Researcher: The target is a bacterial BRCT domain-containing protein: MSKVKKSDLQEYVEDQGGSLVKLTNGNYNIRKGDKSINIGKPDSSNKWAEAQLRRAWGDATGIPKPDWL

The starting antibody Fv, numbered sequentially along each chain, is: VH: QVQLVQSGAEVKKPGASVKVSCKASGYTYSIYLFHWVRQAPGQGLEWMGRIYLISRDIKYAPRLQDRVTMTRDTSTSTVYMELSSLRSEDTAVYYCARPGYDDDDDMYPKDYWGQGTTVTVSS VL: DVVMTQSPLSLPVTLGQPASISCKSSQSLLDSGGNSRLNWFQQRPGQSPRRLIYKASNRVSGVPDRFSGSGSGTDFTLKISRVEAEDVGVYYCMQSLELPRTFGQGTRLEIK

Predicted starting complex, target first:
């Protein structure tokens, strides 16, 4: 199962003008402006399954789902 | 581990073009974002643009967008920067760089930088 | 484009003494996550640059703890608590909030 490293996701999100933010419950949000989406928790190696990210990725922030998802 | 190896030095005349390569090795299947940065002799750093290895998402510095083209070859993990209509002020060392993030919350590992490619533009 | 202004541009320092470099941005570097997207790079003579500090105050792995960054919004500082001979080089701030990425002019640190 293909996984996405936190660092690669953070790099993409920041390049698009957003932020990758860790919540107190361990979930992460992708934020841009006053909009956000919740992408859930990464695994113990700080990676998300691609399917998890595809399910969570919406258009609320205006950051497009990357081509490689 | 990860290495970025750039093509060798180039000497060009004004009006010509140069294409610099940056081959990435030492990692497995992942997205990669590469930046190109140049430095004229005795001068500071200038961001030229960035390109994803796997994606068509390319951004150029506005000052250079009419003369720079960035391409990639995913089968060889290589990105390219081509600068056309060369002028003497394009004489510089050209770097490719990739930010390095560790997947730990608390860590930001070092960036990976190519060794630099010297391009000399002289009449 | 975001303009990054460093001072001083030349910084002679006695070995073992502190050094301080200022960087100002023409607009706020705060992102929506509450971080200032300000980076510090070191370039030793004849070498590629290396990142020392990201998000204003976080040291990159392997960077000695004598380097520290501070500031938020538009005003930032890099400090070296005790300068060593290996610290000679040029230091650049860079904003990573917007494209194009933009650097300060550089501060040349020398041992006097």
């Amino acid at each position: 199962m293909s996984k996405v490293k936190k660092s690669d996701l953070q790099e993409y999100v920041e390049d698009q003008g957003g932020s990758l933010v860790k919540l107190t419950n361990g979930n992460y949000n992708i934020r841009k402006g006053d909009k956000s989406i919740n992408i859930g928790k990464p695994d113990s190696s700080n990676k998300w399954a691609e399917a998890q990210l595809r399910r969570a990725w919406g258009d609320a922030t205006g950051i497009p789902k990357p081509d490689w998802l | 581990q990860v290495q970025l190896v750039q093509s060798g030095a180039e000497v060009k005349k004004p009006g010509a073009s140069v294409k610099v390569s940056c081959k990435a090795s030492g990692y497995t299947y992942s997205i990669y974002l590469f930046h190109w940065v140049r430095q004229a002799p005795g001068q500071g750093l200038e961001w030229m643009g960035r390109i994803y290895l796997i994606s068509r998402d390319i951004k150029y510095a506005p000052r250079l967008q009419d003369r720079v083209t960035m391409t990639r070859d995913t089968s060889t993990s290589t990105v390219y920067m081509e600068l056309s209509s060369l002028r003497s002020e394009d004489t510089a060392v050209y770097y490719c760089a990739r930010p390095g993030y560790d997947d730990d919350d608390d860590m930001y590992p070092k960036d990976y930088w190519g060794q630099g490619t010297t391009v000399t533009v002289s009449s | 484009d975001v303009v990054m202004t460093q001072s001083p541009l030349s910084l002679p320092v006695t070995l073992g003494q502190p050094a301080s470099i200022s960087c100002k941005s023409s607009q706020s570097l705060l992102d929506s996550g509450g971080n200032s997207r300000l980076n510090w790079f070191q370039q030793r003579p004849g070498q590629s640059p290396r990142r020392l500090i990201y998000k204003a105050s976080n040291r990159v792995s392997g960077v000695p703890d004598r380097f520290s960054g501070s500031g938020s919004g538009t005003d930032f500082t890099l400090k070296i608590s005790r300068v060593e001979a290996e610290d000679v080089g040029v230091y650049y701030c860079m904003q990573s909030l917007e494209l194009p990425r933009t650097f300060g002019q550089g501060t040349r640190l020398e041992i006097k």

Modeller: Every structure and binding outcome here is computed, and none is measured.

Researcher: Is binding better after VH p.Pro109Ile, or not?

Modeller: Far better, by prediction, and the replacement carries forward. Neither side chain makes steady target contact. Nearby, VH Asp106 gains a salt bridge to target Lys6, and VH Tyr101 shifts its packing from target Glu11 to Glu14. Removing proline may let CDR-H3 settle differently.

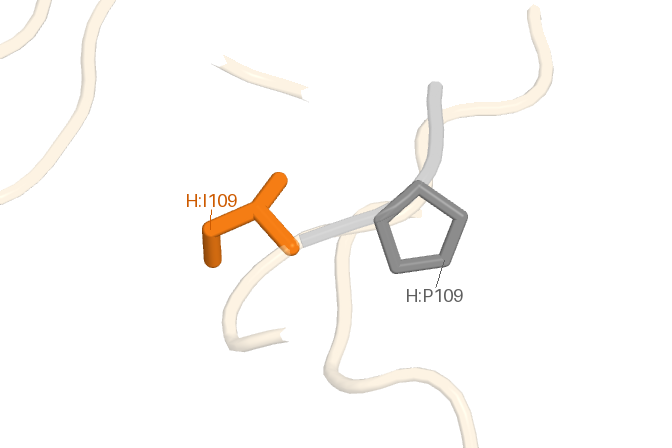
VH p.Pro109Ile is overlaid on the new pose, old side chain gray and new orange, with no target residue (otherwise blue) close enough to draw. Throughout, dashed lines are the polar contacts of just the one model drawn; the text counts only contacts that most of the models share.

Researcher: Do VL p.Lys55Arg and p.Leu97Ser make the binder stick better?

Modeller: No, predicted binding is far worse, with no reliable pose. VL Lys55 ordinarily pairs with target Glu14, and VL Leu97 grazes target Gly17. Arginine keeps the charge but changes its geometry, while serine removes bulk; either could be responsible.

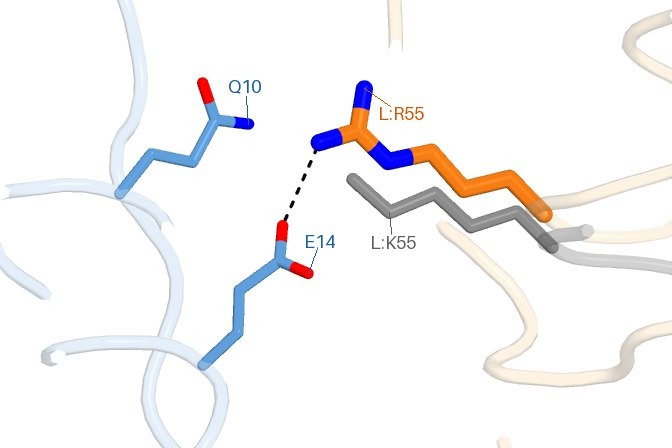
VL p.Lys55Arg is shown with target Gln10 and Glu14.

Researcher: VH p.Tyr29Asp with p.Ile54Arg would impair recognition. True?

Modeller: Not true; predicted recognition improves, making this the best design so far. Neither original residue has a steady target contact. Now VH Asp29 forms a salt bridge with target Lys5, VH Arg54 brushes target Asp67 and Trp68, and VH Asp57 gains a hydrogen bond to target Gln16. Both new charges plausibly complement their surroundings.

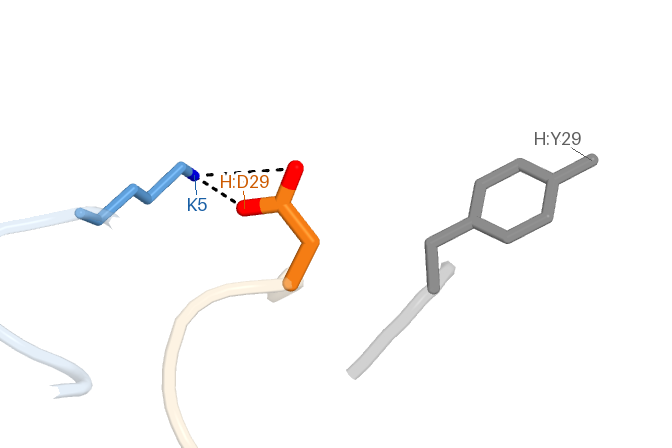
VH p.Tyr29Asp is overlaid on the new pose beside target Lys5.

Researcher: Determine whether binding rises after VH p.Asp105Leu.

Modeller: No, it falls sharply in the prediction. Neither residue steadily touches the target. VH Tyr101 loses its packing against target Gln10, though an unfavorable approach between VH Asp57 and target Asp15 also disappears. The contacts don't explain so large a drop.

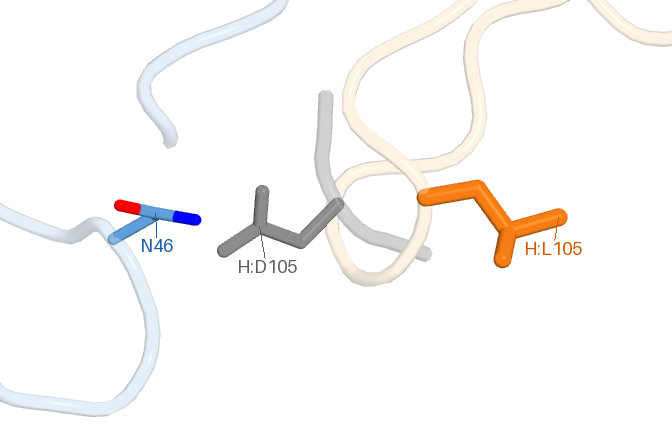
VH p.Asp105Leu is shown with target Asn46.

Researcher: Is binding better with VH p.Asp105Leu plus VL p.Ser36Asn?

Modeller: No, it's predicted to be far worse than the best design so far. Neither original residue holds the target steadily, and the mutant cannot be placed reliably, so the cause is unclear.

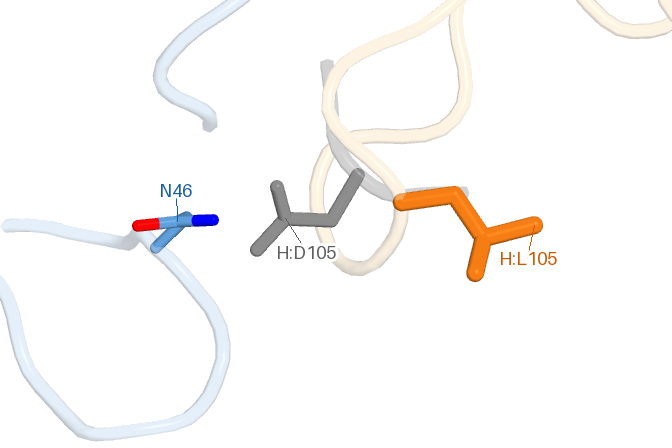
VH p.Asp105Leu appears beside target Asn46.

Researcher: Do VH p.Ser55Ile, VH p.Asp105Lys and VL p.Gly33Leu strengthen binding?

Modeller: No, modelled binding is much weaker and the pose uncertain. Beforehand, VH Ser55 hydrogen-bonds to target Asp67, and the VL Gly33 backbone to target Ser19. Losing the hydroxyl, crowding the glycine site or reversing the charge at noncontacting VH 105 could each hurt.

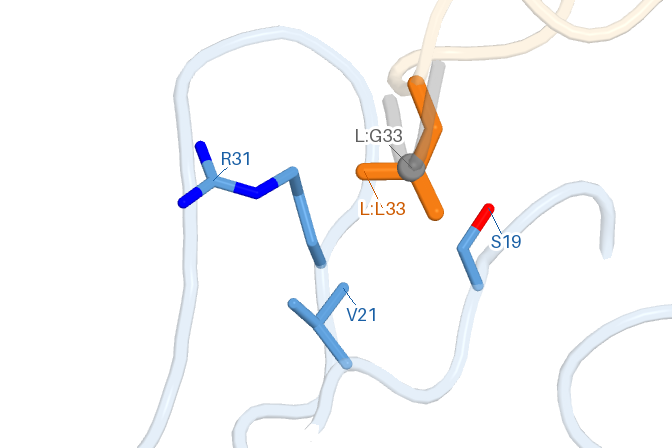
VL p.Gly33Leu is shown with target Ser19, Val21 and Arg31.

Researcher: VH p.Arg50Leu with p.Asp103Thr would impair recognition. True?

Modeller: True, severely, in the prediction, and no dependable pose emerges. VH Arg50 normally rests against target Asp15 in a salt bridge that leucine cannot make. VH Asp103 only grazes target Lys6, so the arginine is the likelier loss, though it isn't isolated.

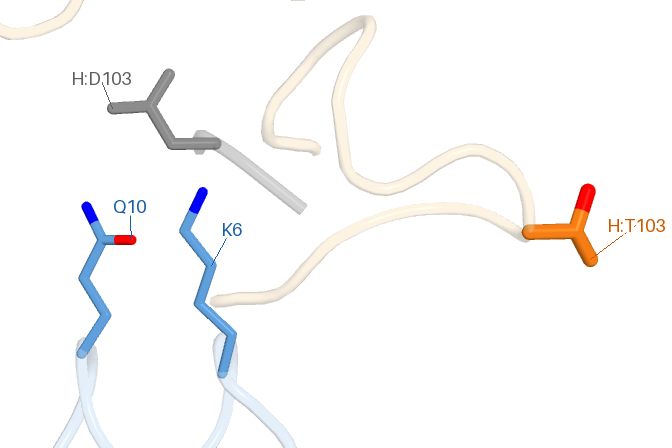
VH p.Asp103Thr is laid onto the earlier pose beside target Lys6 and Gln10.

Researcher: Determine whether binding rises after VH p.Asp29Glu with VL p.Arg37Lys and p.Leu97Ala.

Modeller: No, predicted binding falls steeply, leaving no trustworthy pose. VL Arg37 lies against target Glu14 and hydrogen-bonds to the Glu14 and Gly18 backbones, which lysine may struggle to bridge. Lengthening VH Asp29, the partner of target Lys5, or trimming VL Leu97 beside target Gly17 may contribute.

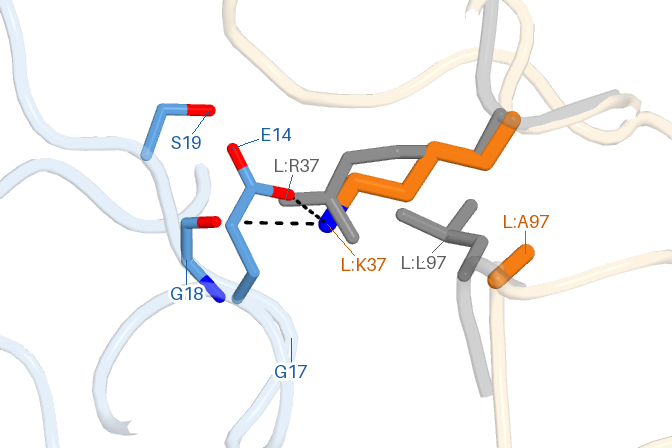
VL p.Arg37Lys and p.Leu97Ala appear with target Glu14, Gly17, Gly18 and Ser19.

Researcher: Is binding better after VH p.Ser30Thr and p.Leu33Lys?

Modeller: No, it's computed to be far worse, with the pose unresolved. VH Ser30 only brushes target Lys5 and Asp8, whereas VH Leu33 packs against target Glu11 and Asp15. Despite those acidic neighbors, lysine may fit poorly in leucine's place.

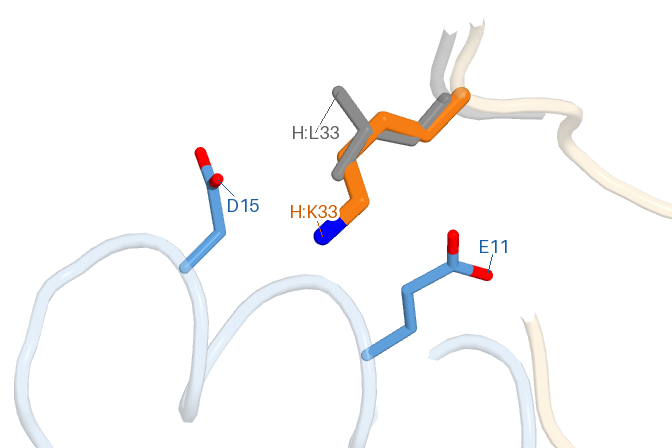
VH p.Leu33Lys is shown with target Glu11 and Asp15.

Researcher: Do VH p.Tyr32Phe and p.Leu33Ser make it stick better?

Modeller: No, predicted binding worsens. VH Phe32 keeps tyrosine's light touch on target Glu11 and also grazes Asp8. VH Ser33 trades leucine's packing against target Glu11 and Asp15 for hydrogen bonds to Glu11, which may not repay the lost surface.

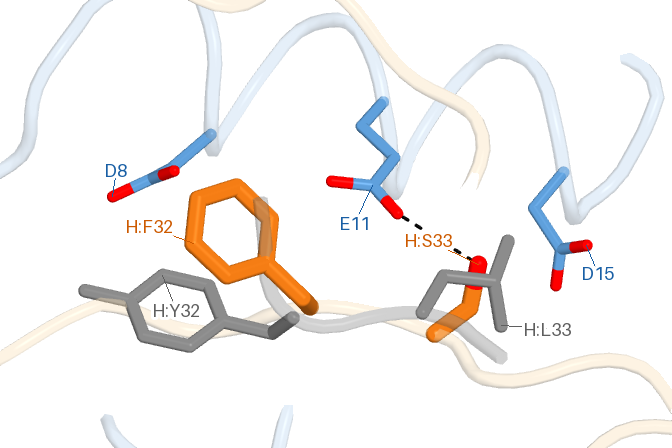
VH p.Leu33Ser and p.Tyr32Phe appear with target Asp8, Glu11 and Asp15.

Researcher: VH p.Tyr32His and p.Leu33Val with VL p.Leu97His would impair recognition. True?

Modeller: True, predicted recognition suffers greatly, and the pose shifts. VH Val33 reaches target Glu11 but no longer Asp15, suggesting it is too short. VH His32 grazes target Asp8 instead of Glu11, and VL His97 loses the touch on target Gly17. A new salt bridge from VL Arg37 to target Glu14 apparently cannot compensate.

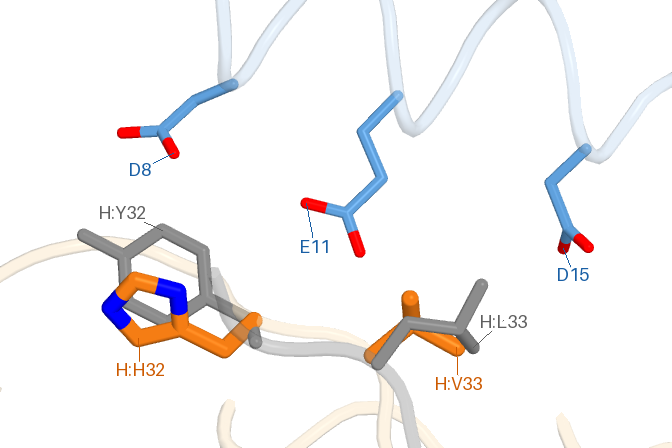
VH p.Leu33Val and p.Tyr32His appear with target Asp8, Glu11 and Asp15.

Researcher: Determine whether binding rises after VH p.Asp105Leu and p.Met107Arg with VL p.Val60Asp.

Modeller: Yes, predicted binding rises, and this becomes the best design so far. None of these positions steadily contacts the target, before or after. However, VH Tyr108 now packs against and hydrogen-bonds to target Glu14, while VH Tyr101 exchanges packing on target Gln10 for a hydrogen bond to Lys6. Since VH p.Asp105Leu alone does badly, its companions seem to compensate, perhaps by rearranging CDR-H3.

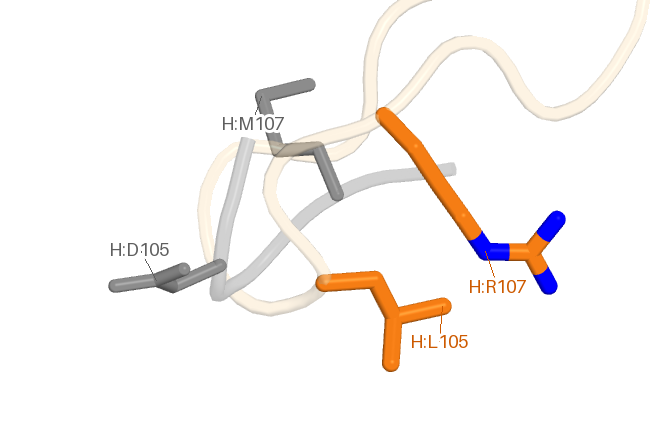
VH p.Asp105Leu and p.Met107Arg are overlaid on the new pose, with no target residue close enough to draw.

Researcher: Is binding better after VH p.Arg50Tyr, p.Tyr52Phe and p.Tyr108Leu?

Modeller: No, it's far worse in the model, with no convincing pose. The mutant removes the VH Arg50 charge and VH Tyr52 hydroxyl that hold target Asp15, plus the VH Tyr108 side chain that holds target Glu14. Depriving both acids of partners is probably costly.

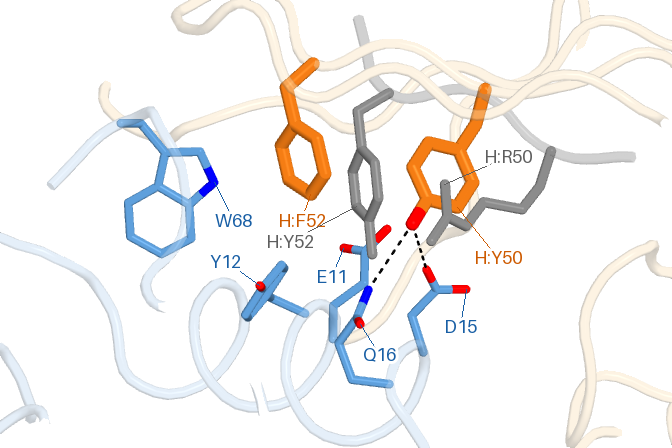
VH p.Arg50Tyr and p.Tyr52Phe appear with target Glu11, Tyr12, Asp15, Gln16 and Trp68.

Researcher: Do VH p.Ser55Asn and p.Asp103Asn tighten binding?

Modeller: No, they are predicted to weaken it. VH Asn55 leans on target Trp68 instead of hydrogen-bonding to Asp67. VH Asn103 gives up the salt bridge to target Lys5 and the side-chain bond to Ser7, packing against both and bonding to nearby target backbone. The original pairings may be worth more than these additions.

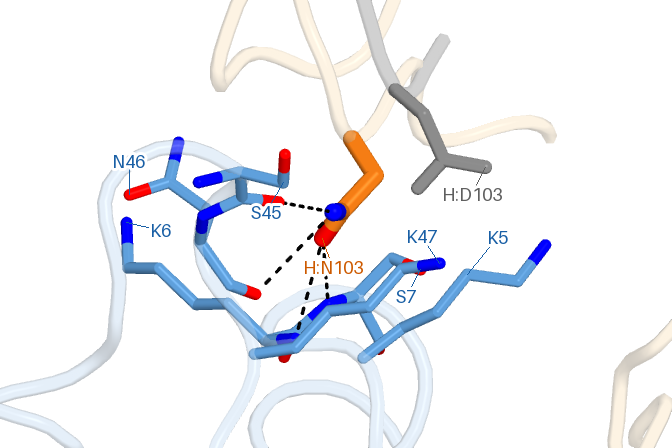
VH p.Asp103Asn is shown with target Lys5, Lys6, Ser7, Ser45 and Asn46.

Researcher: VH p.Ser55Ile with p.Tyr108His would impair recognition. True?

Modeller: True, the predicted loss is large. VH Ile55 rests on target Trp68, while target Asp67 loses its hydrogen bonds from VH Ser55 and the VH Arg56 backbone. VH His108 merely brushes target Gln10, abandoning tyrosine's hold on Glu14. Either site could account for the drop.

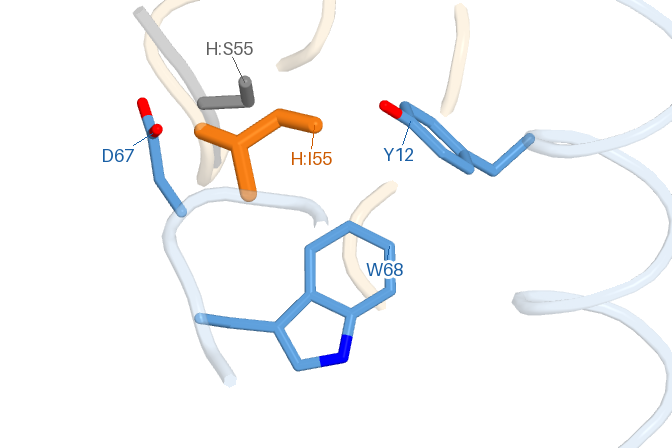
VH p.Ser55Ile is shown with target Tyr12, Asp67 and Trp68.

Researcher: Determine whether binding rises after VH p.Arg54Lys, p.Asp57Glu and p.Pro99Phe.

Modeller: No, computed binding falls. VH Lys54 loses arginine's light contact with target Asp67 and Trp68. VH Glu57 grazes target Gln16 without aspartate's hydrogen bond, and VH Phe99, like proline, only skims target Glu11. VH Tyr108 also stops packing against target Glu14. Preserving charge may not preserve fit.

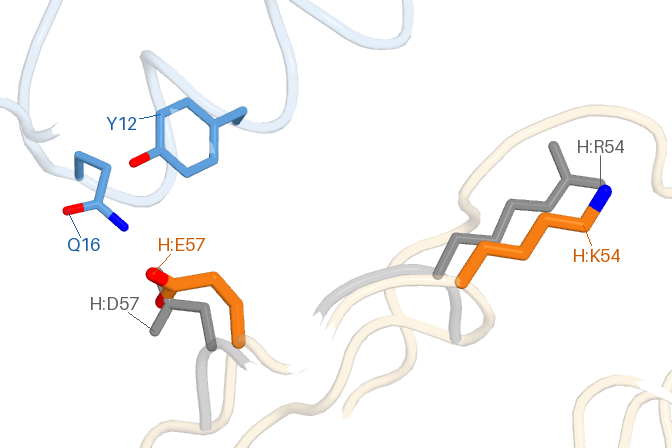
VH p.Asp57Glu and p.Arg54Lys appear with target Tyr12 and Gln16.

Researcher: Is binding better after VH p.Asp29Ser and p.Tyr101Ile with VL p.Arg37Lys?

Modeller: No, it's predicted to be far worse. VH Ser29 swaps a faint contact with target Lys5 for a hydrogen bond to Asp8. But VH Ile101 loses tyrosine's bond to target Lys6, VL Lys37 loses arginine's bonds to the target backbone, and VH Asp103 releases target Lys5 and Ser7. Two anchoring regions seem to loosen together.

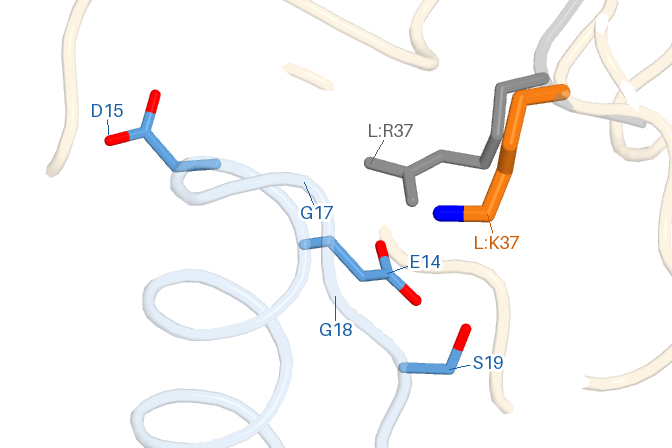
VL p.Arg37Lys is shown with target Glu14, Asp15, Gly17, Gly18 and Ser19.

Researcher: Does VH p.Asp57Leu make the binder stick better?

Modeller: No, predicted binding is worse. Leucine packs against target Tyr12 but forfeits the hydrogen bond to Gln16, and VH Tyr108 loses its packing on target Glu14. Together with the glutamate mutant, this suggests a short polar side chain suits the site.

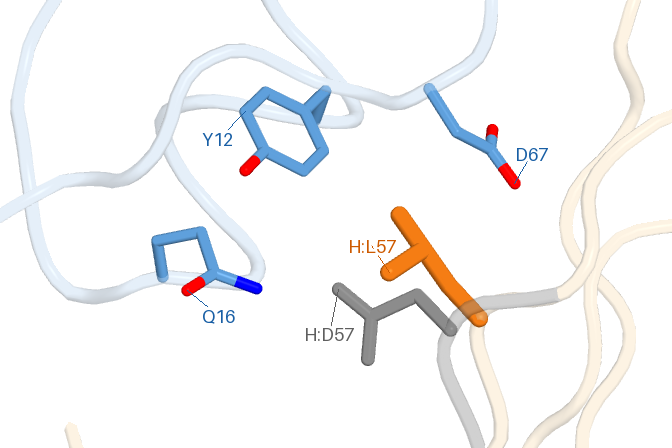
VH p.Asp57Leu is shown with target Tyr12, Gln16 and Asp67.

Researcher: Which design is best overall?

Modeller: The one carrying VH p.Tyr29Asp, p.Ile54Arg, p.Asp105Leu, p.Met107Arg and p.Pro109Ile with VL p.Val60Asp. It is predicted to bind far better than the start, with a confidently modelled interface: VH: QVQLVQSGAEVKKPGASVKVSCKASGYTDSIYLFHWVRQAPGQGLEWMGRIYLRSRDIKYAPRLQDRVTMTRDTSTSTVYMELSSLRSEDTAVYYCARPGYDDDLDRYIKDYWGQGTTVTVSS VL: DVVMTQSPLSLPVTLGQPASISCKSSQSLLDSGGNSRLNWFQQRPGQSPRRLIYKASNRDSGVPDRFSGSGSGTDFTLKISRVEAEDVGVYYCMQSLELPRTFGQGTRLEIK

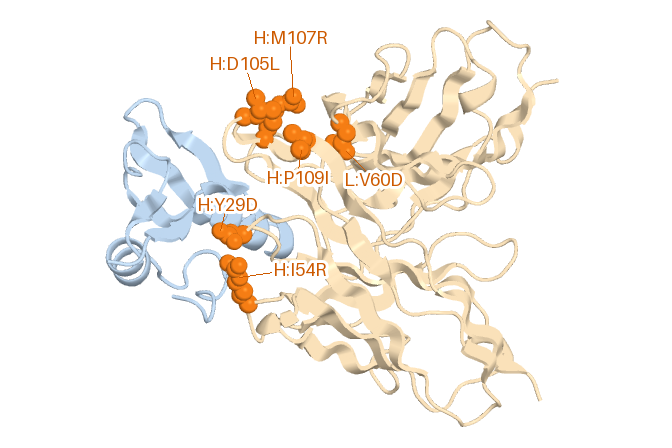
The whole complex shows the target pale blue and the binder pale orange, with side chains that differ from the start as orange spheres.

Researcher: What does this target want from a binder?

Modeller: The predictions favor well-fitted partners for its acidic helix. Target Asp15 takes salt bridges from VH Arg50 and VL Arg101, a hydrogen bond from VH Tyr52, and packing from VH Leu33. Target Glu14 takes a positive charge from VL Lys55, a hydrogen-bonding aromatic from VH Tyr108, and a bond to its backbone from VL Arg37.

Around that core, they favor acidic VH Asp103 and Asp106 facing target Lys5 and Lys6, with VH Tyr101 alongside. Short polar VH Ser55 and Asp57 suit target Asp67 and Gln16, and compact VL Asp31, Ser32 and Gly33 suit target Ser19.

They disfavor shrinking or charging VH Leu33, trading these polar pairings for hydrophobic contact, and treating lysine as equivalent to arginine, though most of that evidence comes from combined replacements. The predicted gains come from complementary charges at the rim and from replacements without direct contact, chiefly in CDR-H3, that leave the core pairings intact.